# Designing a minibinder against a Bradyrhizobium response regulator

How can a small protein grip a surface that is both charged and greasy? The target is a response regulator transcription factor from an unclassified Bradyrhizobium, possibly just one domain of it. The site is mostly a helical face where long lysine and arginine side chains stand beside alanine and leucine, and any charge that a binder buries there must be compensated for the water it loses.

Target sequence: MQACDHIIIVDDDPSILKAVARLLRREGYKPVPFSSVTAFKANAELERAACVILDINLQDGSGIELRQYLNASRADVPVIFITGNEEPAVRQAALNAGCVALVSKPFSASELLVPIKKAVGA

Starting binder, 63 residues: MKKLSKKEQETREFMRVYFELEDIAVAKGDLDALKALEEIYEKLPEEVREKFDAAYKEKKKAQ

Here is the predicted structure of the unmutated complex.
């Protein structure tokens, strides 16, 4: 079985989804974007995911909820949170839920790609 | 030595320019340019997208 290079990104901002998809394709990954908690839960193929990128604040839930959802399915997939939320309690909850990185918006290409490469290629 | 058809040469030149613009957008942190490049990619014919995917796969393999 070919190694799965799918990287899931969940964010309700379509500009973020498109830009991140471009960065991921450039690195040879297949981006699988979702714009909501509901769409992710209904459609994600977790067994093919090398990494999952979660925005913490989503209109229909949170990235922290999705991290906990991933735990129930026994996905050992590395998780990276992205956030525009500066509240320390929310950031600490994301870290406690488990992730390989917490990336602040706005972010540069390297701020996202470095932790992805560590999570997938390390 | 194998010669490329006109269509193949045009595709390779398009891809070369696309990759250069992509590299510039990454270097500048230009999310709007990255979004625009993804929108262009999505509208390409399937056979052209497959050539892009193959090119990225070769770059990753060479790393």
């Amino acid at each position: 079985m070919q190694a799965c290079d799918h990287i899931i990104i969940v964010d309700d901002d379509p500009s973020i989804l498109k830009a991140v998809a471009r960065l991921l394709r450039r690195e040879g990954y297949k981006p699988v974007p979702f714009s909501s908690v509901t769409a992710f839960k209904a459609n994600a193929e977790l067994e093919r995911a090398a990494c999952v990128i979660l925005d913490i604040n989503l209109q229909d839930g949170s990235g922290i909820e999705l991290r906990q959802y991933l735990n129930a399915s026994r996905a050992d997939v590395p998780v990276i949170f992205i956030t525009g939320n500066e509240e320390p309690a929310v950031r600490q909850a994301a870290l406690n839920a488990g992730c390989v990185a917490l990336v602040s918006k706005p972010f540069s290409a390297s701020e996202l790609l470095v932790p992805i490469k560590k999570a997938v290629g390390a | 030595m194998k010669k490329l058809s006109k269509k193949e040469q045009e595709t390779r030149e398009f891809m070369r320019v696309y990759f250069e613009l992509e590299d510039i957008a990454v270097a500048k942190g230009d999310l709007d340019a990255l979004k625009a490049l993804e929108e262009i990619y999505e509208k390409l014919p399937e056979e052209v997208r497959e050539k892009f995917d193959a090119a990225y796969k070769e770059k990753k393999k060479a790393q």

Every structure and every effect on binding described here comes from computer prediction, and none from measurement. Substitutions are always in the binder, and target residues are labelled as such. Each trial is compared with the incumbent, the best design up to that point.

## Trial 1

What does p.Tyr18Met/p.Glu22Met do in the binder's first helix?

Prediction: Affinity falls sharply, and no reliable bound arrangement emerges. In the incumbent, Tyr18 hydrogen-bonds to target Arg22, while Glu22 forms salt bridges with target Arg22 and Arg26. Methionine can replace neither interaction, which probably explains the loss.

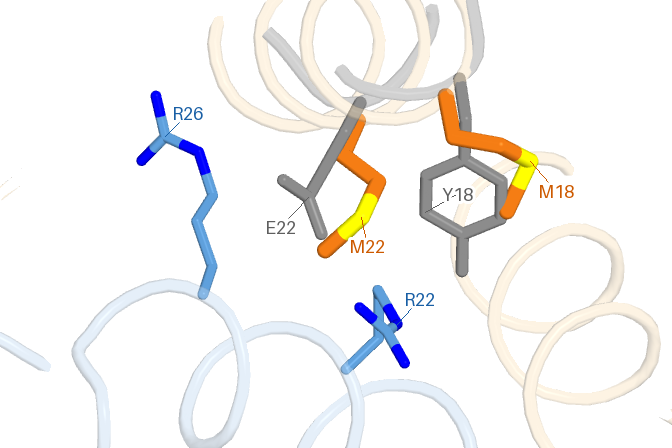
Substitutions p.Tyr18Met/p.Glu22Met overlaid on the incumbent's pose by target Arg22 and Arg26, with old side chains gray, new ones orange and target residues blue. Only one of the repeated predictions is pictured each time, with dashes for its possible hydrogen bonds; only those that persist from model to model count as bonds in the text.

## Trial 2

How does p.Leu37Arg/p.Glu38Lys fare in the second helix?

Prediction: Affinity falls steeply. Leu37 ordinarily rests against target Arg22, and Glu38 pairs with target Arg22 and Arg25 while touching target Lys18 and Ala21. The variant cannot be placed confidently, plausibly because its new positive charges face an already positive patch.

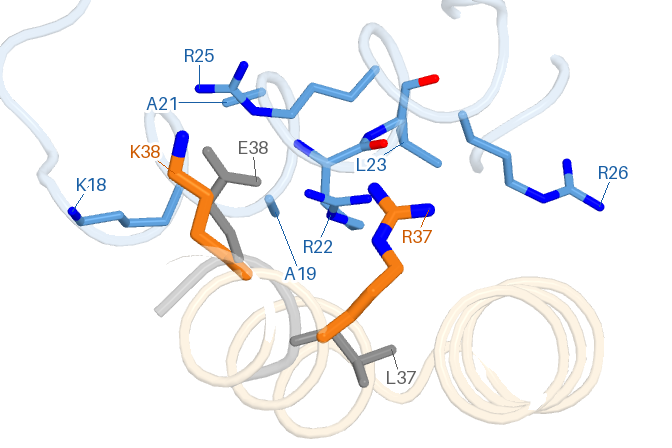
Substitutions p.Leu37Arg/p.Glu38Lys overlaid on the incumbent's pose near target Lys18, Arg22 and Arg25.

## Trial 3

What follows from p.Glu38Gln/p.Glu42Lys, also in the second helix?

Prediction: There is a large fall in affinity, with no dependable pose. Glutamine keeps the size of Glu38 but lacks its charge, and lysine reverses the charge that pairs Glu42 with target Lys18. Either change could be responsible.

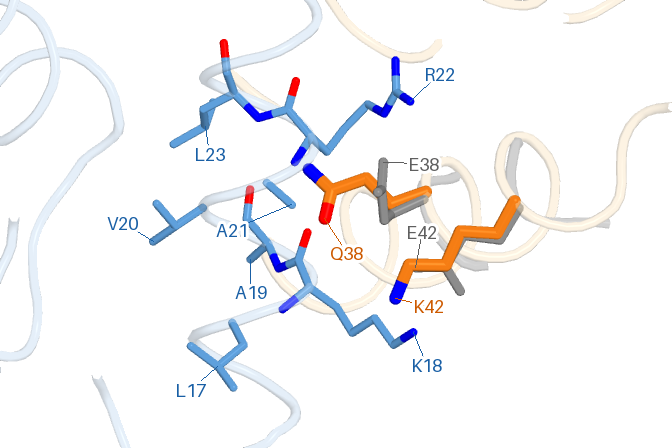
Substitutions p.Glu38Gln/p.Glu42Lys overlaid on the incumbent's pose near target Lys18, Ala21 and Arg22.

## Trial 4

What happens with p.Lys35Ala alone?

Prediction: Affinity rises, and this variant becomes the incumbent. Ala35 gives up the lysine's hydrogen bond to target Ser15, but still touches that residue and target Lys18, and now meets target Ala19. Binder Leu31 also reaches target Phe107. Removing a long cation beside target Lys18 may let the helix settle more snugly.

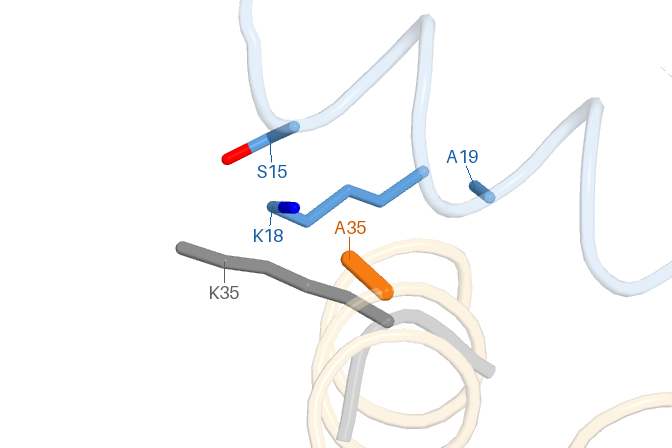
Substitution p.Lys35Ala beside target Ser15, Lys18 and Ala19.

## Trial 5

How does p.Tyr18Phe/p.Glu39Asp compare with the incumbent?

Prediction: Affinity is essentially unchanged, so the incumbent stays. Phe18 loses the hydrogen bond to target Arg22 but still lies against it. Asp39 gains a salt bridge to target Lys18 as binder Glu42 loses its own, which looks like an even trade.

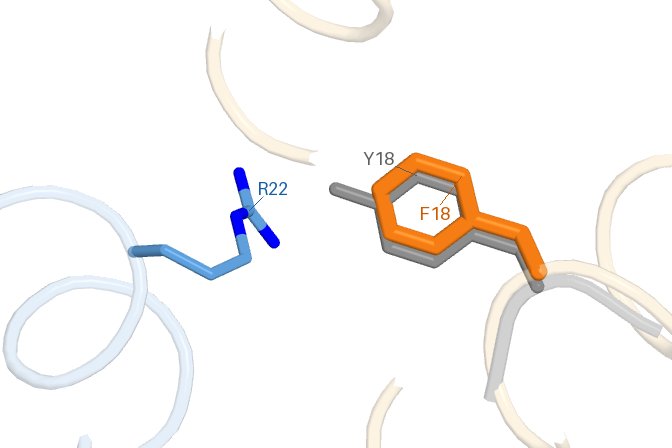
Substitution p.Tyr18Phe beside target Arg22.

## Trial 6

What is the effect of p.Asp23Glu/p.Glu38Tyr, spanning the first two helices?

Prediction: Affinity falls a long way, and the binding mode becomes uncertain. Glu23 retains the charge with which Asp23 pairs with target Arg26, whereas Tyr38 puts a bulky neutral ring where an acid meets target Arg22 and Arg25. The tyrosine is the likelier cause, though it is not tested alone.

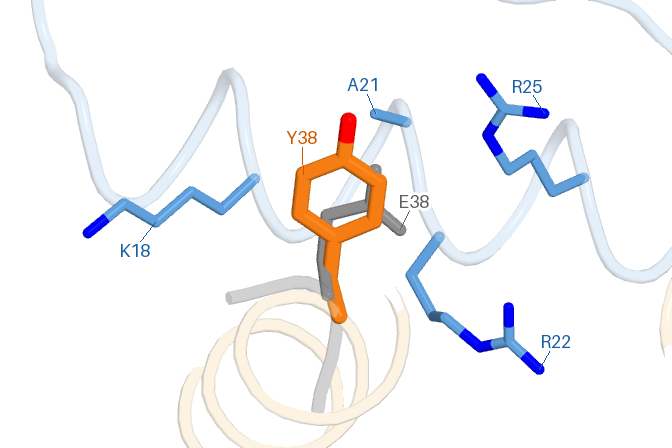
Substitution p.Glu38Tyr near target Lys18, Ala21, Arg22 and Arg25.

## Trial 7

Where does p.Leu34Phe/p.Glu38Asp leave the design?

Prediction: Affinity falls heavily, leaving no trustworthy pose. Leu34 fits against target Ala19, Arg22 and Leu23, where a ring might be crowded. Aspartate keeps the charge at position 38 but may be too short to serve both target Arg22 and Arg25.

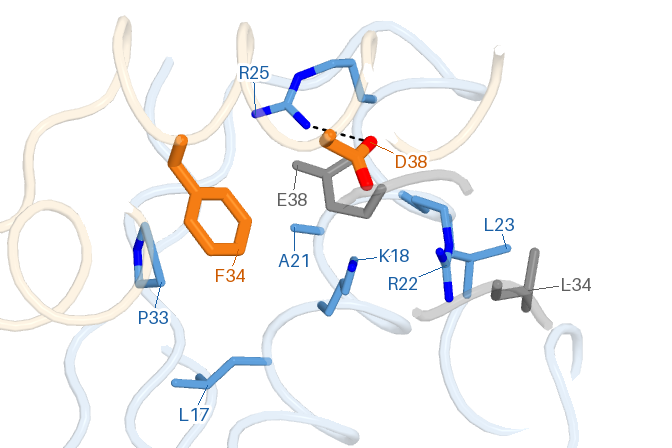
Substitutions p.Leu34Phe/p.Glu38Asp near target Arg22, Leu23 and Arg25.

## Trial 8

What comes of p.Tyr18Phe/p.Leu31Phe/p.Tyr56Ser, one substitution in each helix?

Prediction: Affinity rises, and all three are carried forward. Phe31 keeps the leucine's contacts with target Ala19 and Phe107 and adds target Leu23. Positions 18 and 56 lose their hydrogen bonds to target Arg22, Ser56 only grazes target Arg25 and Arg26, and binder Lys60 comes against target Glu27. Fuller hydrophobic packing is a plausible reason for the gain, but the substitutions share the credit.

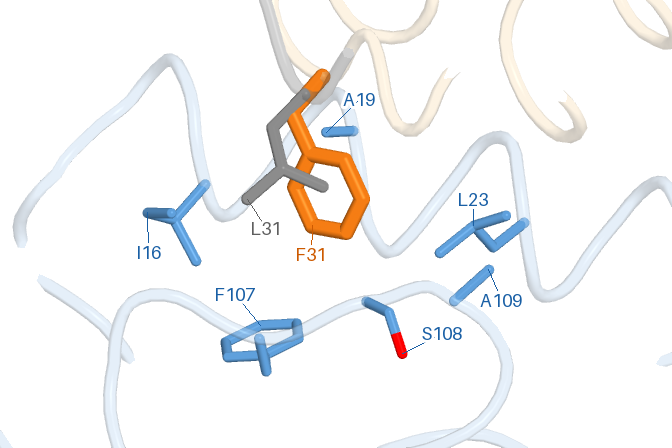
Substitution p.Leu31Phe near target Ala19, Leu23 and Phe107.

## Trial 9

How does the second helix respond to p.Leu34Asn/p.Glu38Gln/p.Tyr41Met?

Prediction: A major fall in affinity leaves the complex poorly defined. Asn34 brings a polar group to a greasy contact, Gln38 cannot form salt bridges, and Met41 lacks the hydroxyl through which Tyr41 now bonds to target Arg25. Their separate costs are unknown.

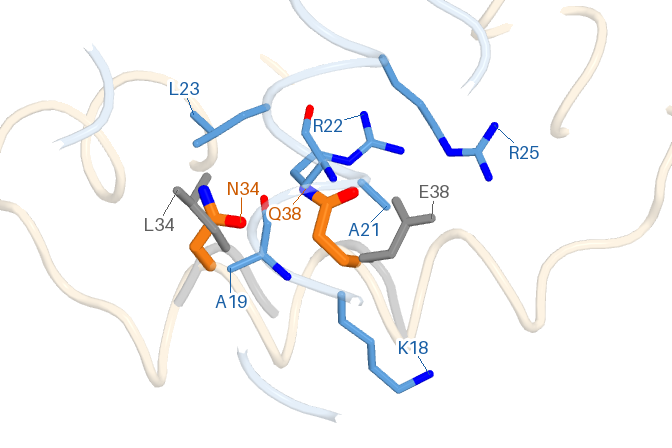
Substitutions p.Leu34Asn/p.Glu38Gln overlaid on the incumbent's pose near target Ala19, Arg22, Leu23 and Arg25.

## Trial 10

What does p.Glu22Lys/p.Tyr41Leu do to binding?

Prediction: Affinity falls drastically, with no credible placement of the binder. Lys22 probably repels target Arg22 and Arg26, the glutamate's former partners. Leu41 also removes the ring that lies along target Arg22 and Arg25.

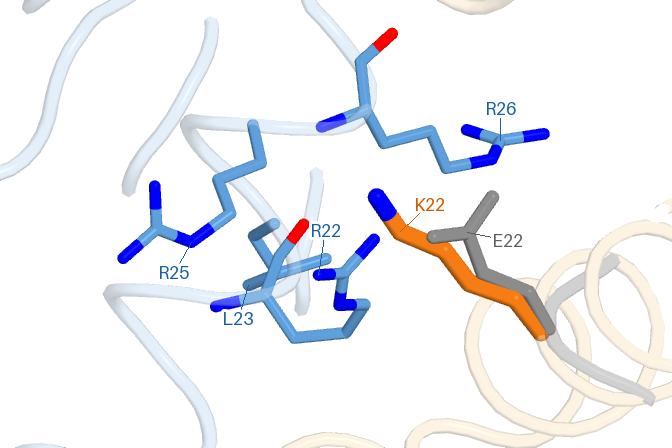
Substitution p.Glu22Lys overlaid on the incumbent's pose near target Arg22, Arg25 and Arg26.

## Trial 11

What results from p.Gln9Glu/p.Lys60Arg, near the two ends of the chain?

Prediction: Affinity holds about level, and neither is kept. Position 9 has no lasting contact with the target in either form. Lys60 pairs with target Glu27 but sits near the like charge of target Lys117. Arg60 exchanges both for a hydrogen bond to the backbone of target Glu27, apparently without net benefit.

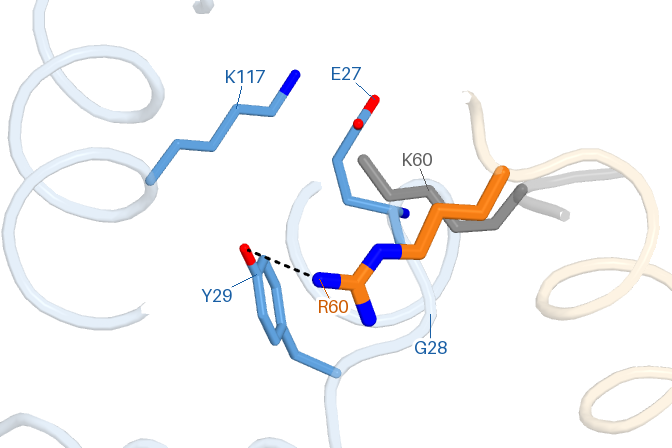
Substitution p.Lys60Arg near target Glu27, Gly28 and Lys117.

## Trial 12

How does p.Asp23Glu/p.Leu34Ile/p.Glu38Ala turn out?

Prediction: Affinity falls far below the incumbent's, and no firm pose is found. Glu23 and Ile34 preserve charge and hydrophobicity respectively, though their shapes differ from the originals. Ala38 removes the acid facing target Arg22 and Arg25 altogether, making it the main suspect.

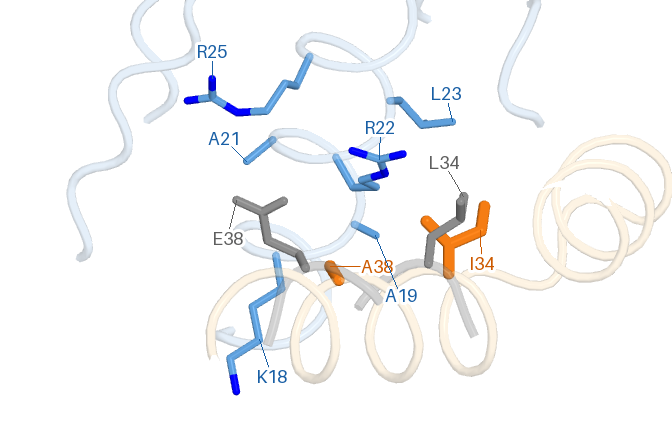
Substitutions p.Leu34Ile/p.Glu38Ala near target Ala19, Arg22, Leu23 and Arg25.

## Trial 13

What is the effect of p.Glu22Ser/p.Asp23Asn in the first helix?

Prediction: Affinity falls, and the incumbent stands. Both new side chains hydrogen-bond to target Arg26, but the salt bridges from these positions are gone, as is the contact from position 22 to target Arg22. Neutral polar groups seem to be only a partial replacement for the acids.

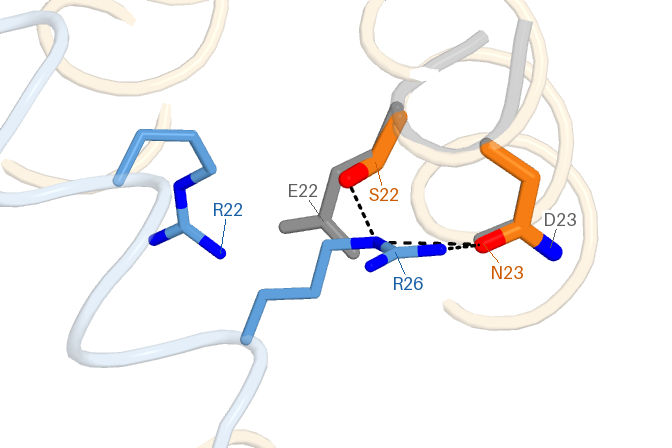
Substitutions p.Glu22Ser/p.Asp23Asn beside target Arg22 and Arg26.

## Trial 14

What happens with p.Phe31Leu/p.Glu38Ile/p.Lys60His?

Prediction: The fall in affinity is severe, and the pose is unresolved. Leu31 shrinks a hydrophobic contact, and mostly neutral His60 is a poor ionic partner for target Glu27. Earlier incumbents dock well with Leu31, so suspicion rests more on Ile38, which offers the target's arginines no countercharge.

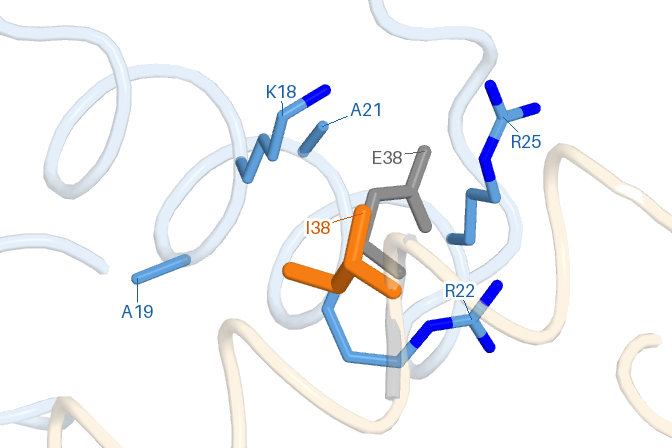
Substitution p.Glu38Ile overlaid on the incumbent's pose near target Lys18, Arg22 and Arg25.

## Trial 15

How does the design fare with p.Glu22Ala/p.Leu34Gln/p.Glu42Gln?

Prediction: Affinity falls greatly, and the binder has no clear position. Although Glu38 remains, the acids facing target Arg26 from position 22 and target Lys18 from position 42 are removed, and Gln34 makes a hydrophobic contact polar. Glu38 is evidently not enough by itself.

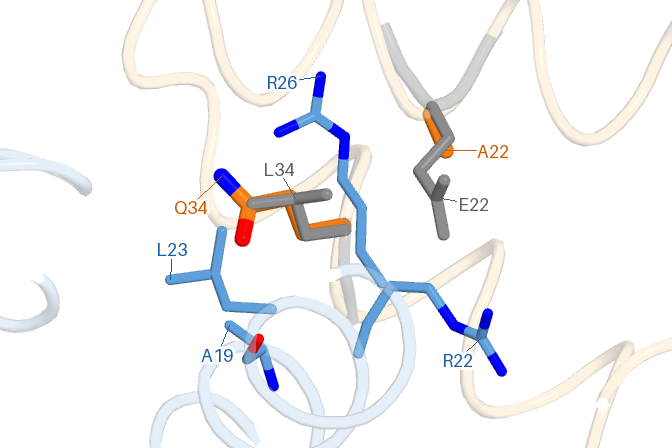
Substitutions p.Glu22Ala/p.Leu34Gln overlaid on the incumbent's pose near target Ala19, Arg22, Leu23 and Arg26.

## Trial 16

What does p.Phe52Thr/p.Lys60Ala do in the third helix?

Prediction: Affinity rises, making this the new incumbent. Ala60 still touches target Glu27, losing both the salt bridge and the unfavorable approach to target Lys117. Position 52 has no persistent target contact before or after. Less repulsion may help, but Arg60 also avoids that approach without a gain in trial 11, so the contacts do not fully explain this result.

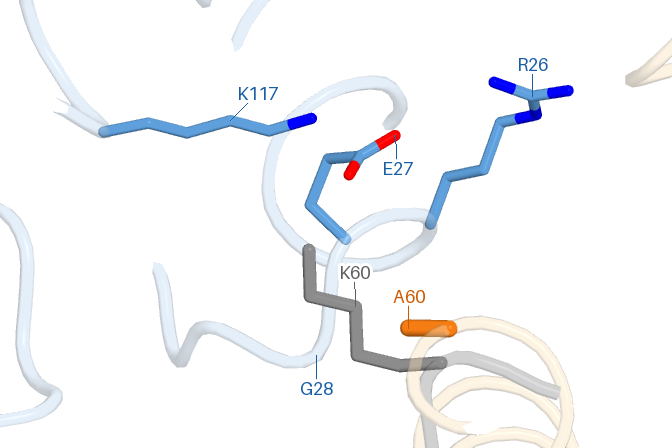
Substitution p.Lys60Ala near target Arg26, Glu27 and Lys117.

## Trial 17

What follows from the charge reversal p.Glu39Arg?

Prediction: Affinity barely moves, and Glu39 is retained. Like the glutamate, Arg39 touches target Lys18, and binder Glu42 now packs against that lysine too. Glu39 has no salt bridge to lose, which may explain the tolerance.

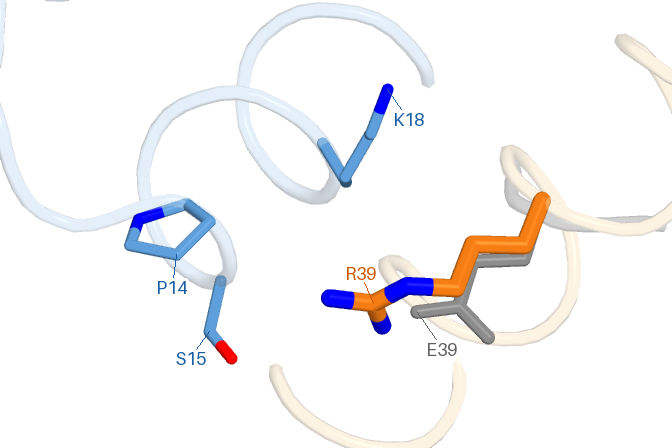
Substitution p.Glu39Arg near target Pro14, Ser15 and Lys18.

## Trial 18

And what of p.Glu39Asp on its own?

Prediction: Affinity stays much the same, as does the incumbent. Asp39 gains a salt bridge to target Lys18, while binder Glu42 loses its bridge and Ala35 its contact with that lysine. As in trial 5, the target lysine seems simply to switch partners.

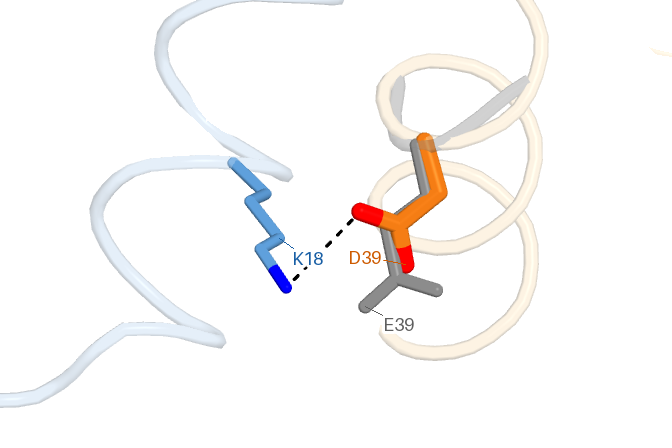
Substitution p.Glu39Asp beside target Lys18.

## Trial 19

How does p.Phe31Leu/p.Ala60Asp compare?

Prediction: Affinity falls, and neither is adopted. Leu31 keeps target Ala19 and Phe107 but loses target Leu23 and Ser108, which the ring now reaches. Asp60 places a negative charge near target Glu27. Thinner packing and repulsion may both contribute.

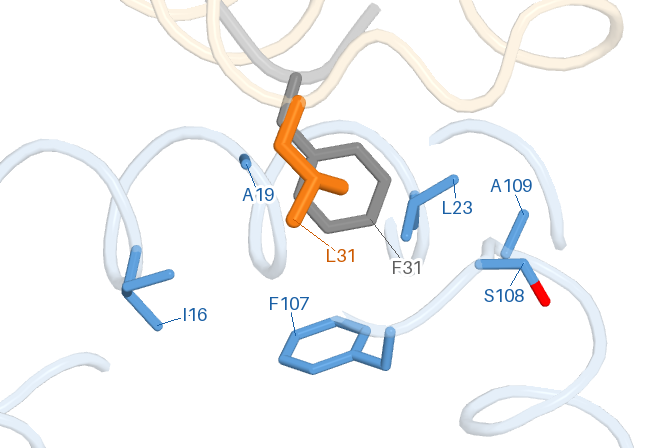
Substitution p.Phe31Leu near target Ala19, Leu23, Phe107 and Ser108.

## The best design

The incumbent from trial 16 is the overall best, carrying p.Tyr18Phe/p.Leu31Phe/p.Lys35Ala/p.Phe52Thr/p.Tyr56Ser/p.Lys60Ala. Its interface is modelled with confidence, and its predicted affinity is far above that of the starting binder.

Final sequence: MKKLSKKEQETREFMRVFFELEDIAVAKGDFDALAALEEIYEKLPEEVREKTDAASKEKAKAQ

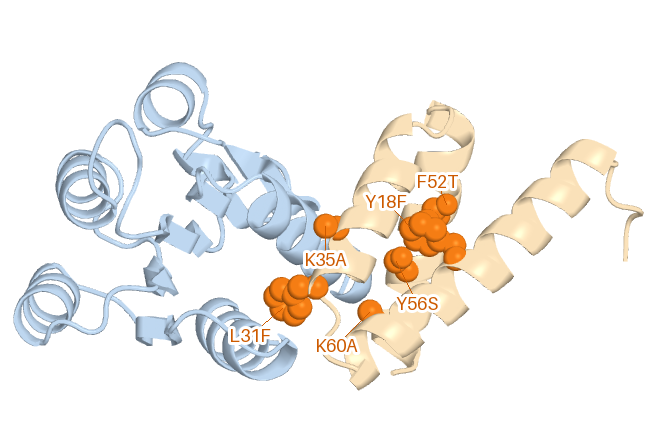
The final complex, with the target pale blue, the binder pale orange and side chains that differ from the start as orange spheres.

## What this target wants from a binder

The predictions favor acids facing the target's arginines: Glu38 for target Arg22 and Arg25, Glu22 for target Arg22 and Arg26, and Asp23 for target Arg26. Every variant that replaces Glu38 or Glu22 has lower predicted affinity, even with aspartate at 38, although all carry other substitutions too. Glu42 supplies a partner for target Lys18, while neighboring position 39 tolerates either charge.

Around these charges, the favored design has hydrophobic side chains: Phe31 against target Ala19, Leu23 and Phe107, Leu34 against target Ala19 and Leu23, and Phe18, Leu37 and Tyr41 along target Arg22. Small alanine is preferred to lysine at 35, the only gain traced to a single substitution, and alanine also suits position 60. The hydroxyl groups of Tyr18 and Tyr56 appear dispensable.

The predictions argue against neutralizing or reversing the central acids, reshaping Leu34 or making it polar, and placing an acid at position 60 beside target Glu27.